Designing a minibinder against a bacterial DUF3052 family protein

The target is a bacterial DUF3052 family protein, with this sequence: MPARAPDRGYSGTPLPRKLGIREGSEVAILAEGAHYRLTGPYDVIVFFAQSQAEVARRFRELAERLEPNGRLWLCWPKRSSGLPTDITENSLREIVLPSGLVDNKVAAIDEQWSGLQFVIRLENR

The starting minibinder has this sequence: MILSGGFNMIRLKIETKKKIKIIEKVKENAKNVIIKEDGPLVTIESDDKEIIFKILDIVLKILKGLQ

The predicted pose of the binder on its target:
Amino acid sequence: MPARAPDRGYSGTPLPRKLGIREGSEVAILAEGAHYRLTGPYDVIVFFAQSQAEVARRFRELAERLEPNGRLWLCWPKRSSGLPTDITENSLREIVLPSGLVDNKVAAIDEQWSGLQFVIRLENR
Amino acid sequence: MILSGGFNMIRLKIETKKKIKIIEKVKENAKNVIIKEDGPLVTIESDDKEIIFKILDIVLKILKGLQ
């Protein structure tokens, strides 16, 4: 059998696996400007944001809805996307790390979005 | 034996103004999924990881829109 040619897109590592979604996961997915009633807890929360202000306003309430071993993905537009943003990887750390969460993974979400994974520090679980 | 979807169920809870489009695309592209609505919230559930992977790709494309 001839070897399957690799896909050029995101087929090498499926996005749900990158995000830590597994059997039995409770997952919340939301974007900037959404009004929602999160009840939680969630194993994975994925938040798409374009402004530091919105991240700063929302991230603590999202983190409160995490399982102790849960993952909060904060996602922002890549420069190449053409979408406006004042977010950088380091700006997310500056906003979030003082809260006691810690980042431990970065990934391309797709062609237009990057993501940074935050988790609750082991000592605070 | 009963296949207990709840044990291995993955639940995607999505809040969006594009709920109707997401539901339409998911129904067109995925089989054997449970879809529930609660106002602006749509919950999509499946015990099939590959179906959830497909649905997540659909959701991300729609959330990006043309903008």

All structures and binding outcomes described here come from computation, and none has been measured.

The first step combines Asn8→Phe in a binder loop, Arg11→Tyr in its first strand and Leu41→Met in its third, and the variant scores far below the starting design. Asn8 and Arg11 had made backbone hydrogen bonds to the target's Gly24, Ser25 and Val27, and Arg11 a salt bridge with target Glu26, while Leu41 had no consistent contact. The variant cannot be placed reliably on the target, so there are no new contacts to read, and no single swap can be blamed. The starting design remains the parent sequence.

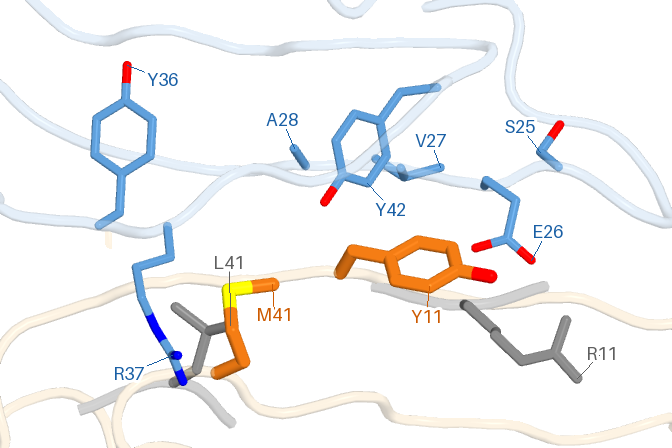
Arg11→Tyr and Leu41→Met, overlaid on the earlier pose near target Ser25, Glu26, Val27 and Tyr36, with old side chains gray, new ones orange and target residues blue. Only one of the repeated predictions is pictured each time, with dashes for its possible hydrogen bonds; the text counts only contacts that most of the models share.

Leu60→Phe, in the binder's second helix, is predicted to bind much more tightly. Leucine touched the target's Leu15 and Phe48; phenylalanine keeps both and also reaches Leu19, Ile29 and Val46. Nearby, binder Val59 now meets target Ile29, and binder Lys64 meets target Phe48. The ring probably fills a hydrophobic pocket that leucine left partly empty. Phe60 enters the parent sequence.

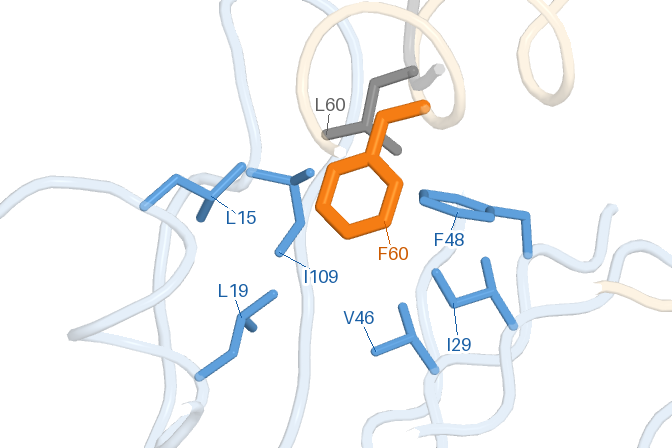
Leu60→Phe among target Leu15, Leu19, Ile29, Val46, Phe48 and Ile109.

Ile10→Leu, in the first strand, gives a far poorer predicted binder and is dropped. Isoleucine lay against the target's Arg22 and Glu23, whereas leucine shifts to Ile21 and Ser25, and the binder's Met9 loses its backbone hydrogen bond to target Gly24. The two side chains are equal in size, so shape is the likely issue: moving the branch away from the backbone seems to disturb how this end of the strand sits.

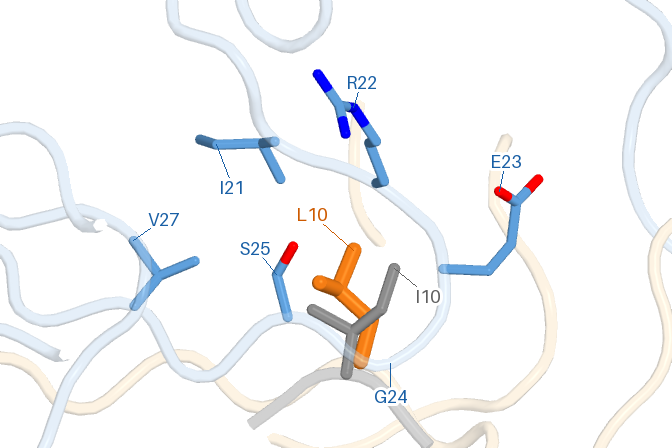
Ile10→Leu beside the target stretch from Ile21 to Ser25, and Val27.

One position along, Arg11→Met underperforms the parent sequence in silico. Methionine retains the backbone hydrogen bonds to target Ser25 and Val27 and still rests against Glu26, but it has no charge with which to form the salt bridge. That missing bridge is the simplest explanation, and arginine stays.

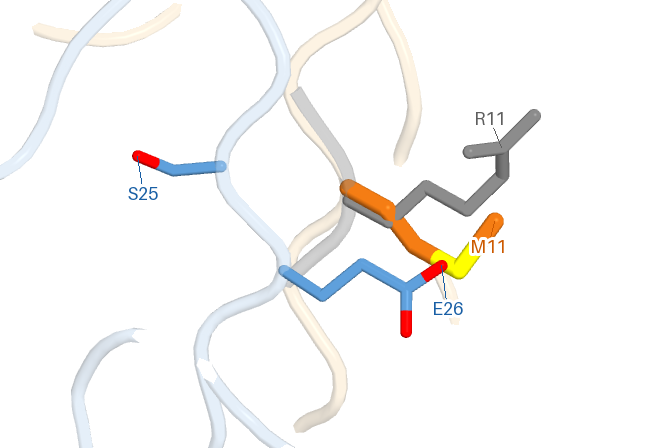
Arg11→Met next to target Ser25 and Glu26.

With Leu56→Met, in the second helix, the design scores about level with the parent sequence. Both side chains touch the target's Pro16 and Ile21, so this patch appears content with either nonpolar residue. Leucine is retained.

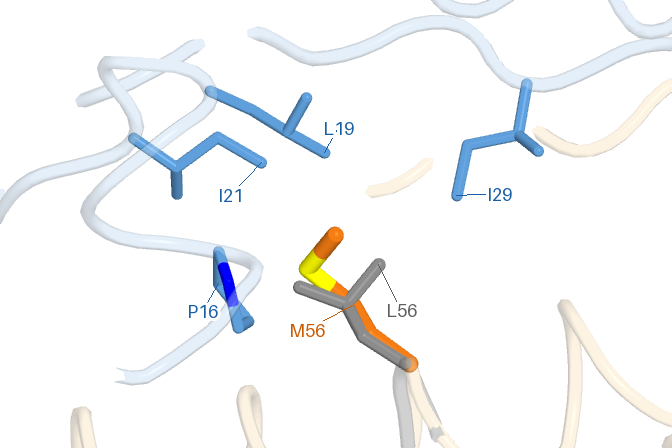
Leu56→Met with target Pro16, Leu19, Ile21 and Ile29.

Leu12→Lys, back in the first strand, is far inferior by the score. Leucine sat against the target's Val27, and with lysine the complex has no dependable predicted arrangement. A charged amine would be costly to bury against valine, which plausibly accounts for the loss. The swap is discarded.

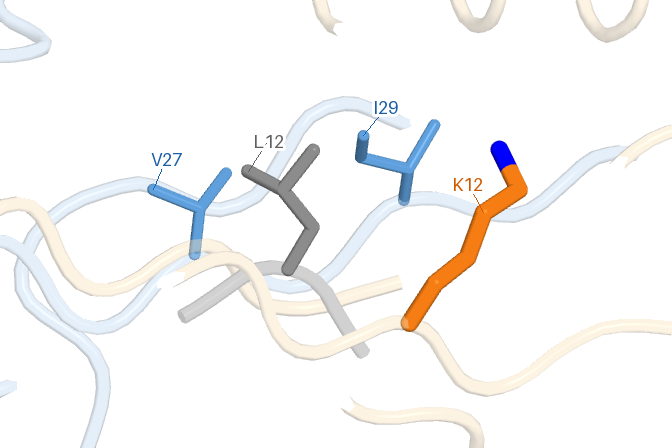
Leu12→Lys, overlaid on the earlier pose beside target Val27 and Ile29.

The next step, Ile10→Val, is predicted to bind more weakly than the parent sequence. Valine touches the target's Ile21 but gives up isoleucine's contacts with Arg22 and Glu23. It keeps the branch next to the backbone, which may be why it costs less than leucine did, yet it is a carbon shorter. Position 10 seems to need both the shape and the reach of isoleucine, which stays.

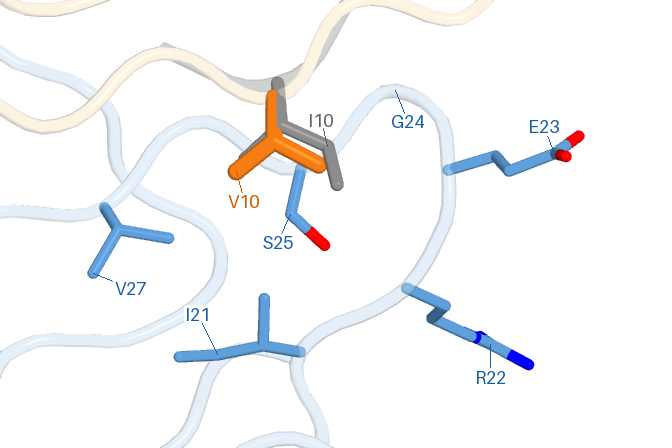
Ile10→Val with target Ile21, Arg22, Glu23, Gly24, Ser25 and Val27.

Leu56→Gln, Leu63→Ile and Lys64→Arg arrive together in the second helix, and the variant scores far below the parent sequence. On the target, Gln56 keeps Pro16 but trades Ile21 for Leu15, and Ile63 adds Leu30 and Phe48 to its Ile29 contact. Arg64, like lysine, touches Phe48 and Trp113 and pairs with Asp110. Binder Lys13 even gains a salt bridge to target Glu26, and binder Phe60 reaches target Ile109, so the contacts do not explain the drop. A polar amide in the nonpolar site at 56 is one suspect, but the swaps are not separated, and none is kept.

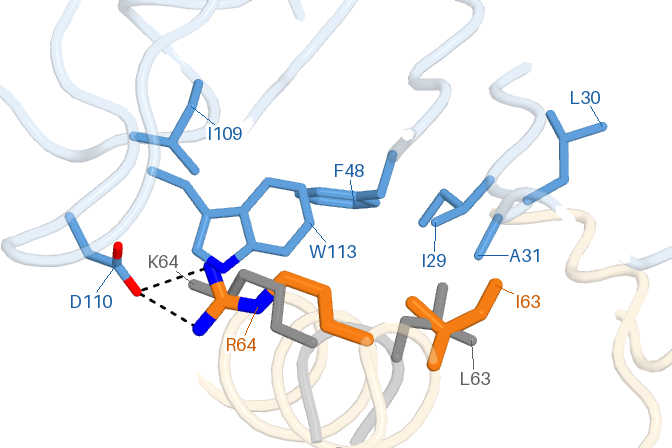
Lys64→Arg and Leu63→Ile near target Ile29, Leu30, Phe48, Asp110 and Trp113.

Leu3→Phe, in the loop at the binder's N terminus, neither outperforms nor underperforms in silico. Neither side chain holds a lasting contact with the target, so the ring has no evident partner. The parent sequence is unchanged.

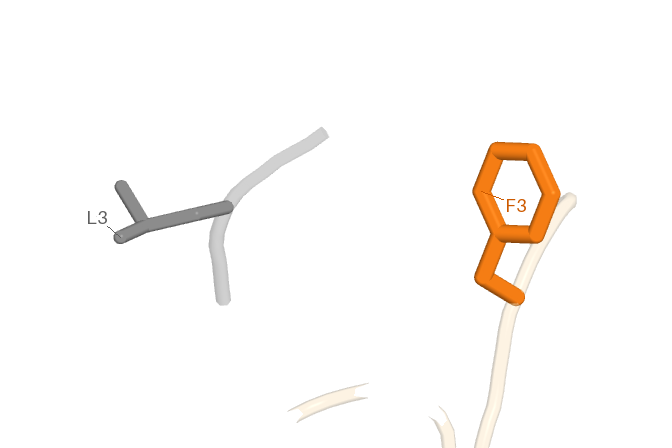
Leu3→Phe, with the old binder overlaid on the new pose and no target residue close enough to draw.

At the other end of the chain, Leu66→Met leaves the predicted binding about where it was. This loop residue makes no persistent target contact as either leucine or methionine, and the swap is not taken up.

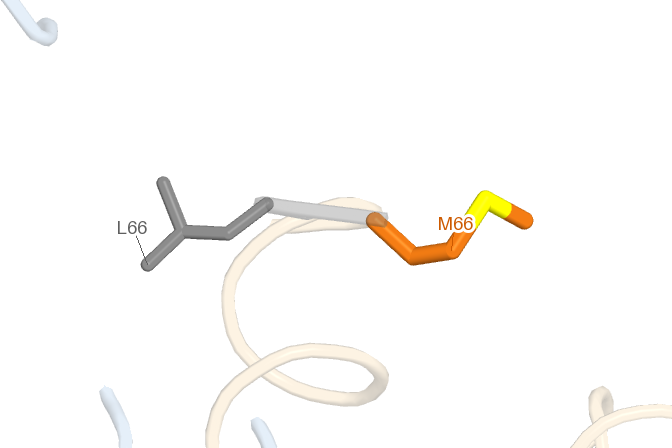
Leu66→Met, with the old binder overlaid on the new pose and no target residue within drawing range.

The following step brings Met9→Ile in the loop before the first strand, Glu15→Gln in that strand and Lys64→Met in the second helix. The result is a better predicted binder. Ile9 preserves the backbone hydrogen bond to target Gly24. Gln15 keeps the backbone bond to target Ile29 and the contact with Tyr36, but loses glutamate's contacts with Leu30 and Ala34, its hydrogen bonds to the His35 and Tyr36 backbone, and its salt bridge with Arg58. Binder Leu63 also lets go of target Ile29.

Met64, meanwhile, gives up the salt bridge to target Asp110 but nestles among Phe48, Ile109, Asp110 and Trp113, with a backbone hydrogen bond to Trp113. An uncharged chain may suit these largely hydrophobic surroundings, although the gain can only be assigned to the three swaps as a set. All three join the parent sequence.

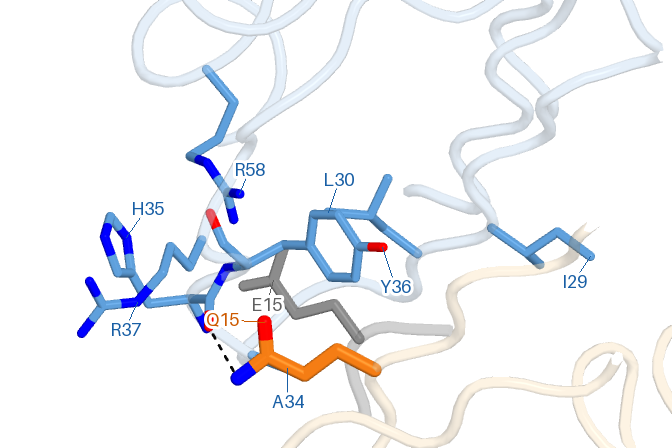
Glu15→Gln with target Ile29, Leu30, Ala34, His35, Tyr36, Arg37 and Arg58.

Arg11→Lys is inferior by the score. Lysine keeps the positive charge, the backbone bonds to target Ser25 and Val27 and the contact with Glu26, but, like methionine, it forms no salt bridge. Charge alone is apparently not enough; arginine's longer reach and broad guanidinium group are probably what engage the carboxylate. Arg11 remains.

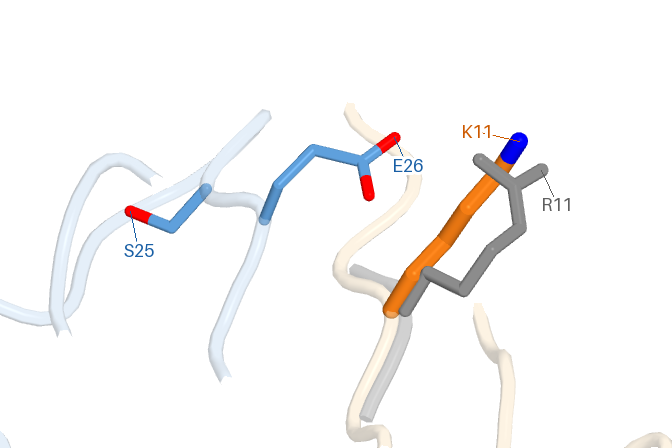
Arg11→Lys beside target Ser25 and Glu26.

For Lys49→Leu, in the second helix, the score is much the same as that of the parent sequence. Lysine touched the target's Glu23 while sitting near the like-charged Arg17; leucine removes that repulsion and leans on Arg22 instead. Gain and loss may simply cancel, and lysine is left in place.

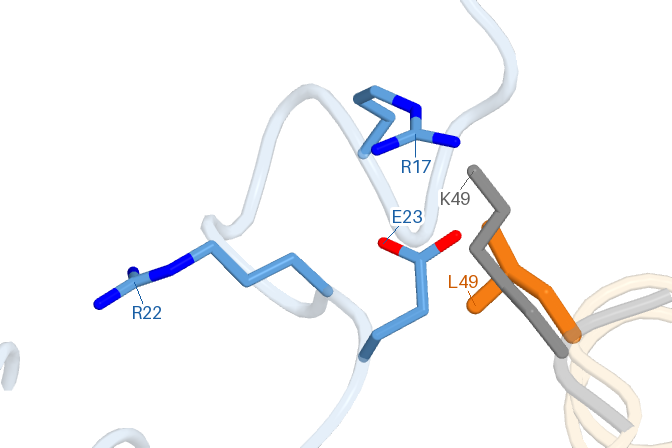
Lys49→Leu near target Arg17, Arg22 and Glu23.

Shortening the first strand's amide with Gln15→Asn yields a comparable predicted binder. Asparagine holds the same backbone bond to target Ile29 and the same contact with Tyr36, and adds a hydrogen bond to the backbone of Arg37. The extra bond brings no evident benefit, perhaps because water can satisfy these groups equally well. Glutamine is kept.

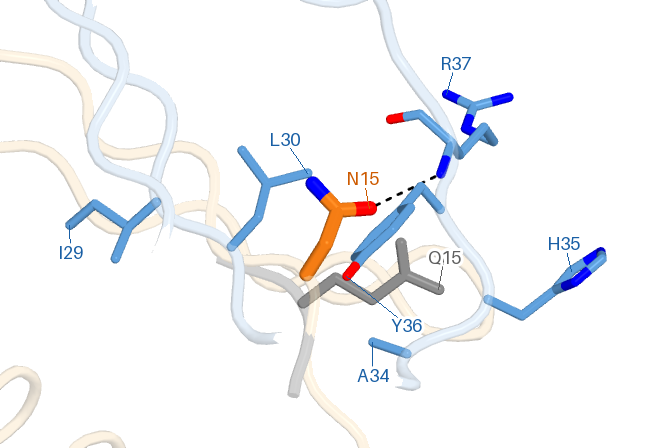
Gln15→Asn with target Ile29, Ala34, His35, Tyr36 and Arg37.

Leu66→Lys, in the C-terminal loop, outperforms the parent sequence in silico. Leucine by now just grazed the target's Asp110, whereas lysine forms salt bridges with Asp110 and Glu111. Binder Gln15 gains a backbone hydrogen bond to target Ala31, which binder Leu63 now touches too, while Met64 loses its backbone bond to target Trp113. Since methionine at 66 made no difference in an earlier background, the benefit likely comes from the charge facing this acidic loop. Lys66 is carried forward.

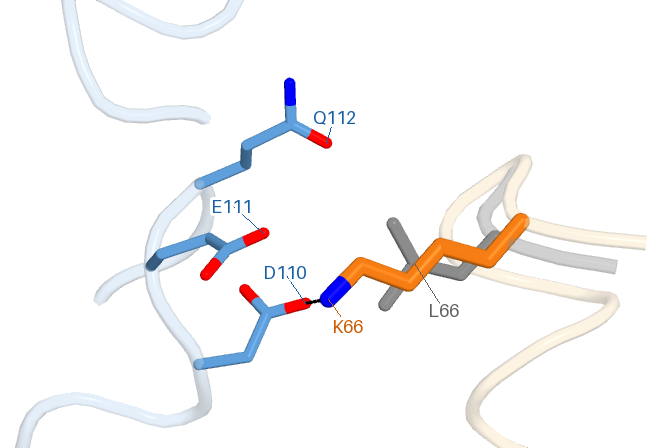
Leu66→Lys with target Asp110, Glu111 and Gln112.

Phe7→Glu and Gln67→Glu in the terminal loops, together with Lys36→Arg in the second strand, score on a par with the parent sequence. None of the old residues had a regular target contact, and of the new ones only Glu7 brushes the target, at Gly24. These positions appear peripheral, and the swaps are left out.

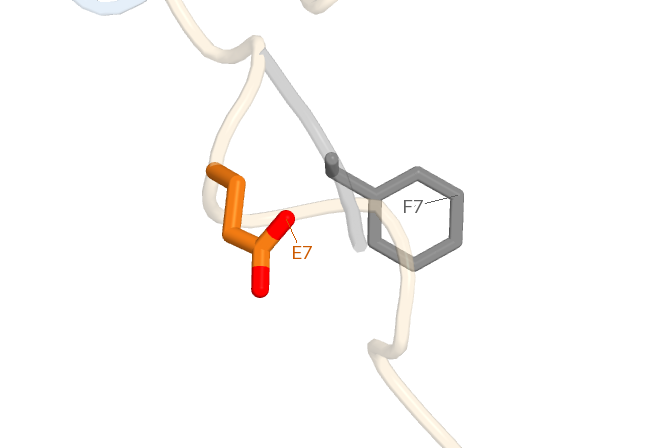
Phe7→Glu, with no target residue near enough to be drawn.

The best design overall carries Met9→Ile, Glu15→Gln, Leu60→Phe, Lys64→Met and Leu66→Lys. It scores far above the starting design, and its interface is modelled with confidence. Its sequence is: MILSGGFNIIRLKIQTKKKIKIIEKVKENAKNVIIKEDGPLVTIESDDKEIIFKILDIVFKILMGKQ

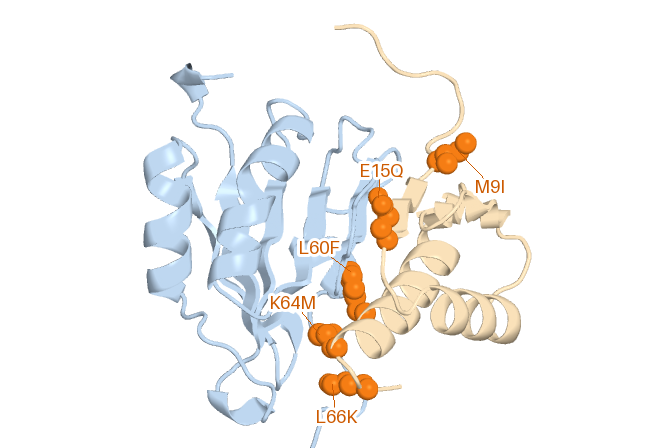
The whole final complex, with the target pale blue, the binder pale orange and the side chains that differ from the start as orange spheres.

For this target, the predictions favor a binder strand that pairs, backbone to backbone, with the stretch from Gly24 to Ala31. Along that strand they favor isoleucine at 10 against the target's Arg22 and Glu23, arginine at 11 to bridge to Glu26, and a nonpolar residue at 12 over Val27. Either amide serves at 15.

On the binder's second helix, they favor a large aromatic at 60 among the target's Leu15, Leu19, Ile29 and Phe48, the clearest gain from any single swap. Leucine or methionine suits 56, beside target Pro16 and Ile21. Methionine at 64 fits against target Phe48, Ile109 and Trp113, though it was never tested alone. Just beyond the helix, a positive charge at 66 complements the target's Asp110 and Glu111.

The predictions argue against reshaping or shortening Ile10, replacing Arg11 even with lysine, and putting a charge at 12. They also suggest little to gain from swaps at positions that do not reach the target.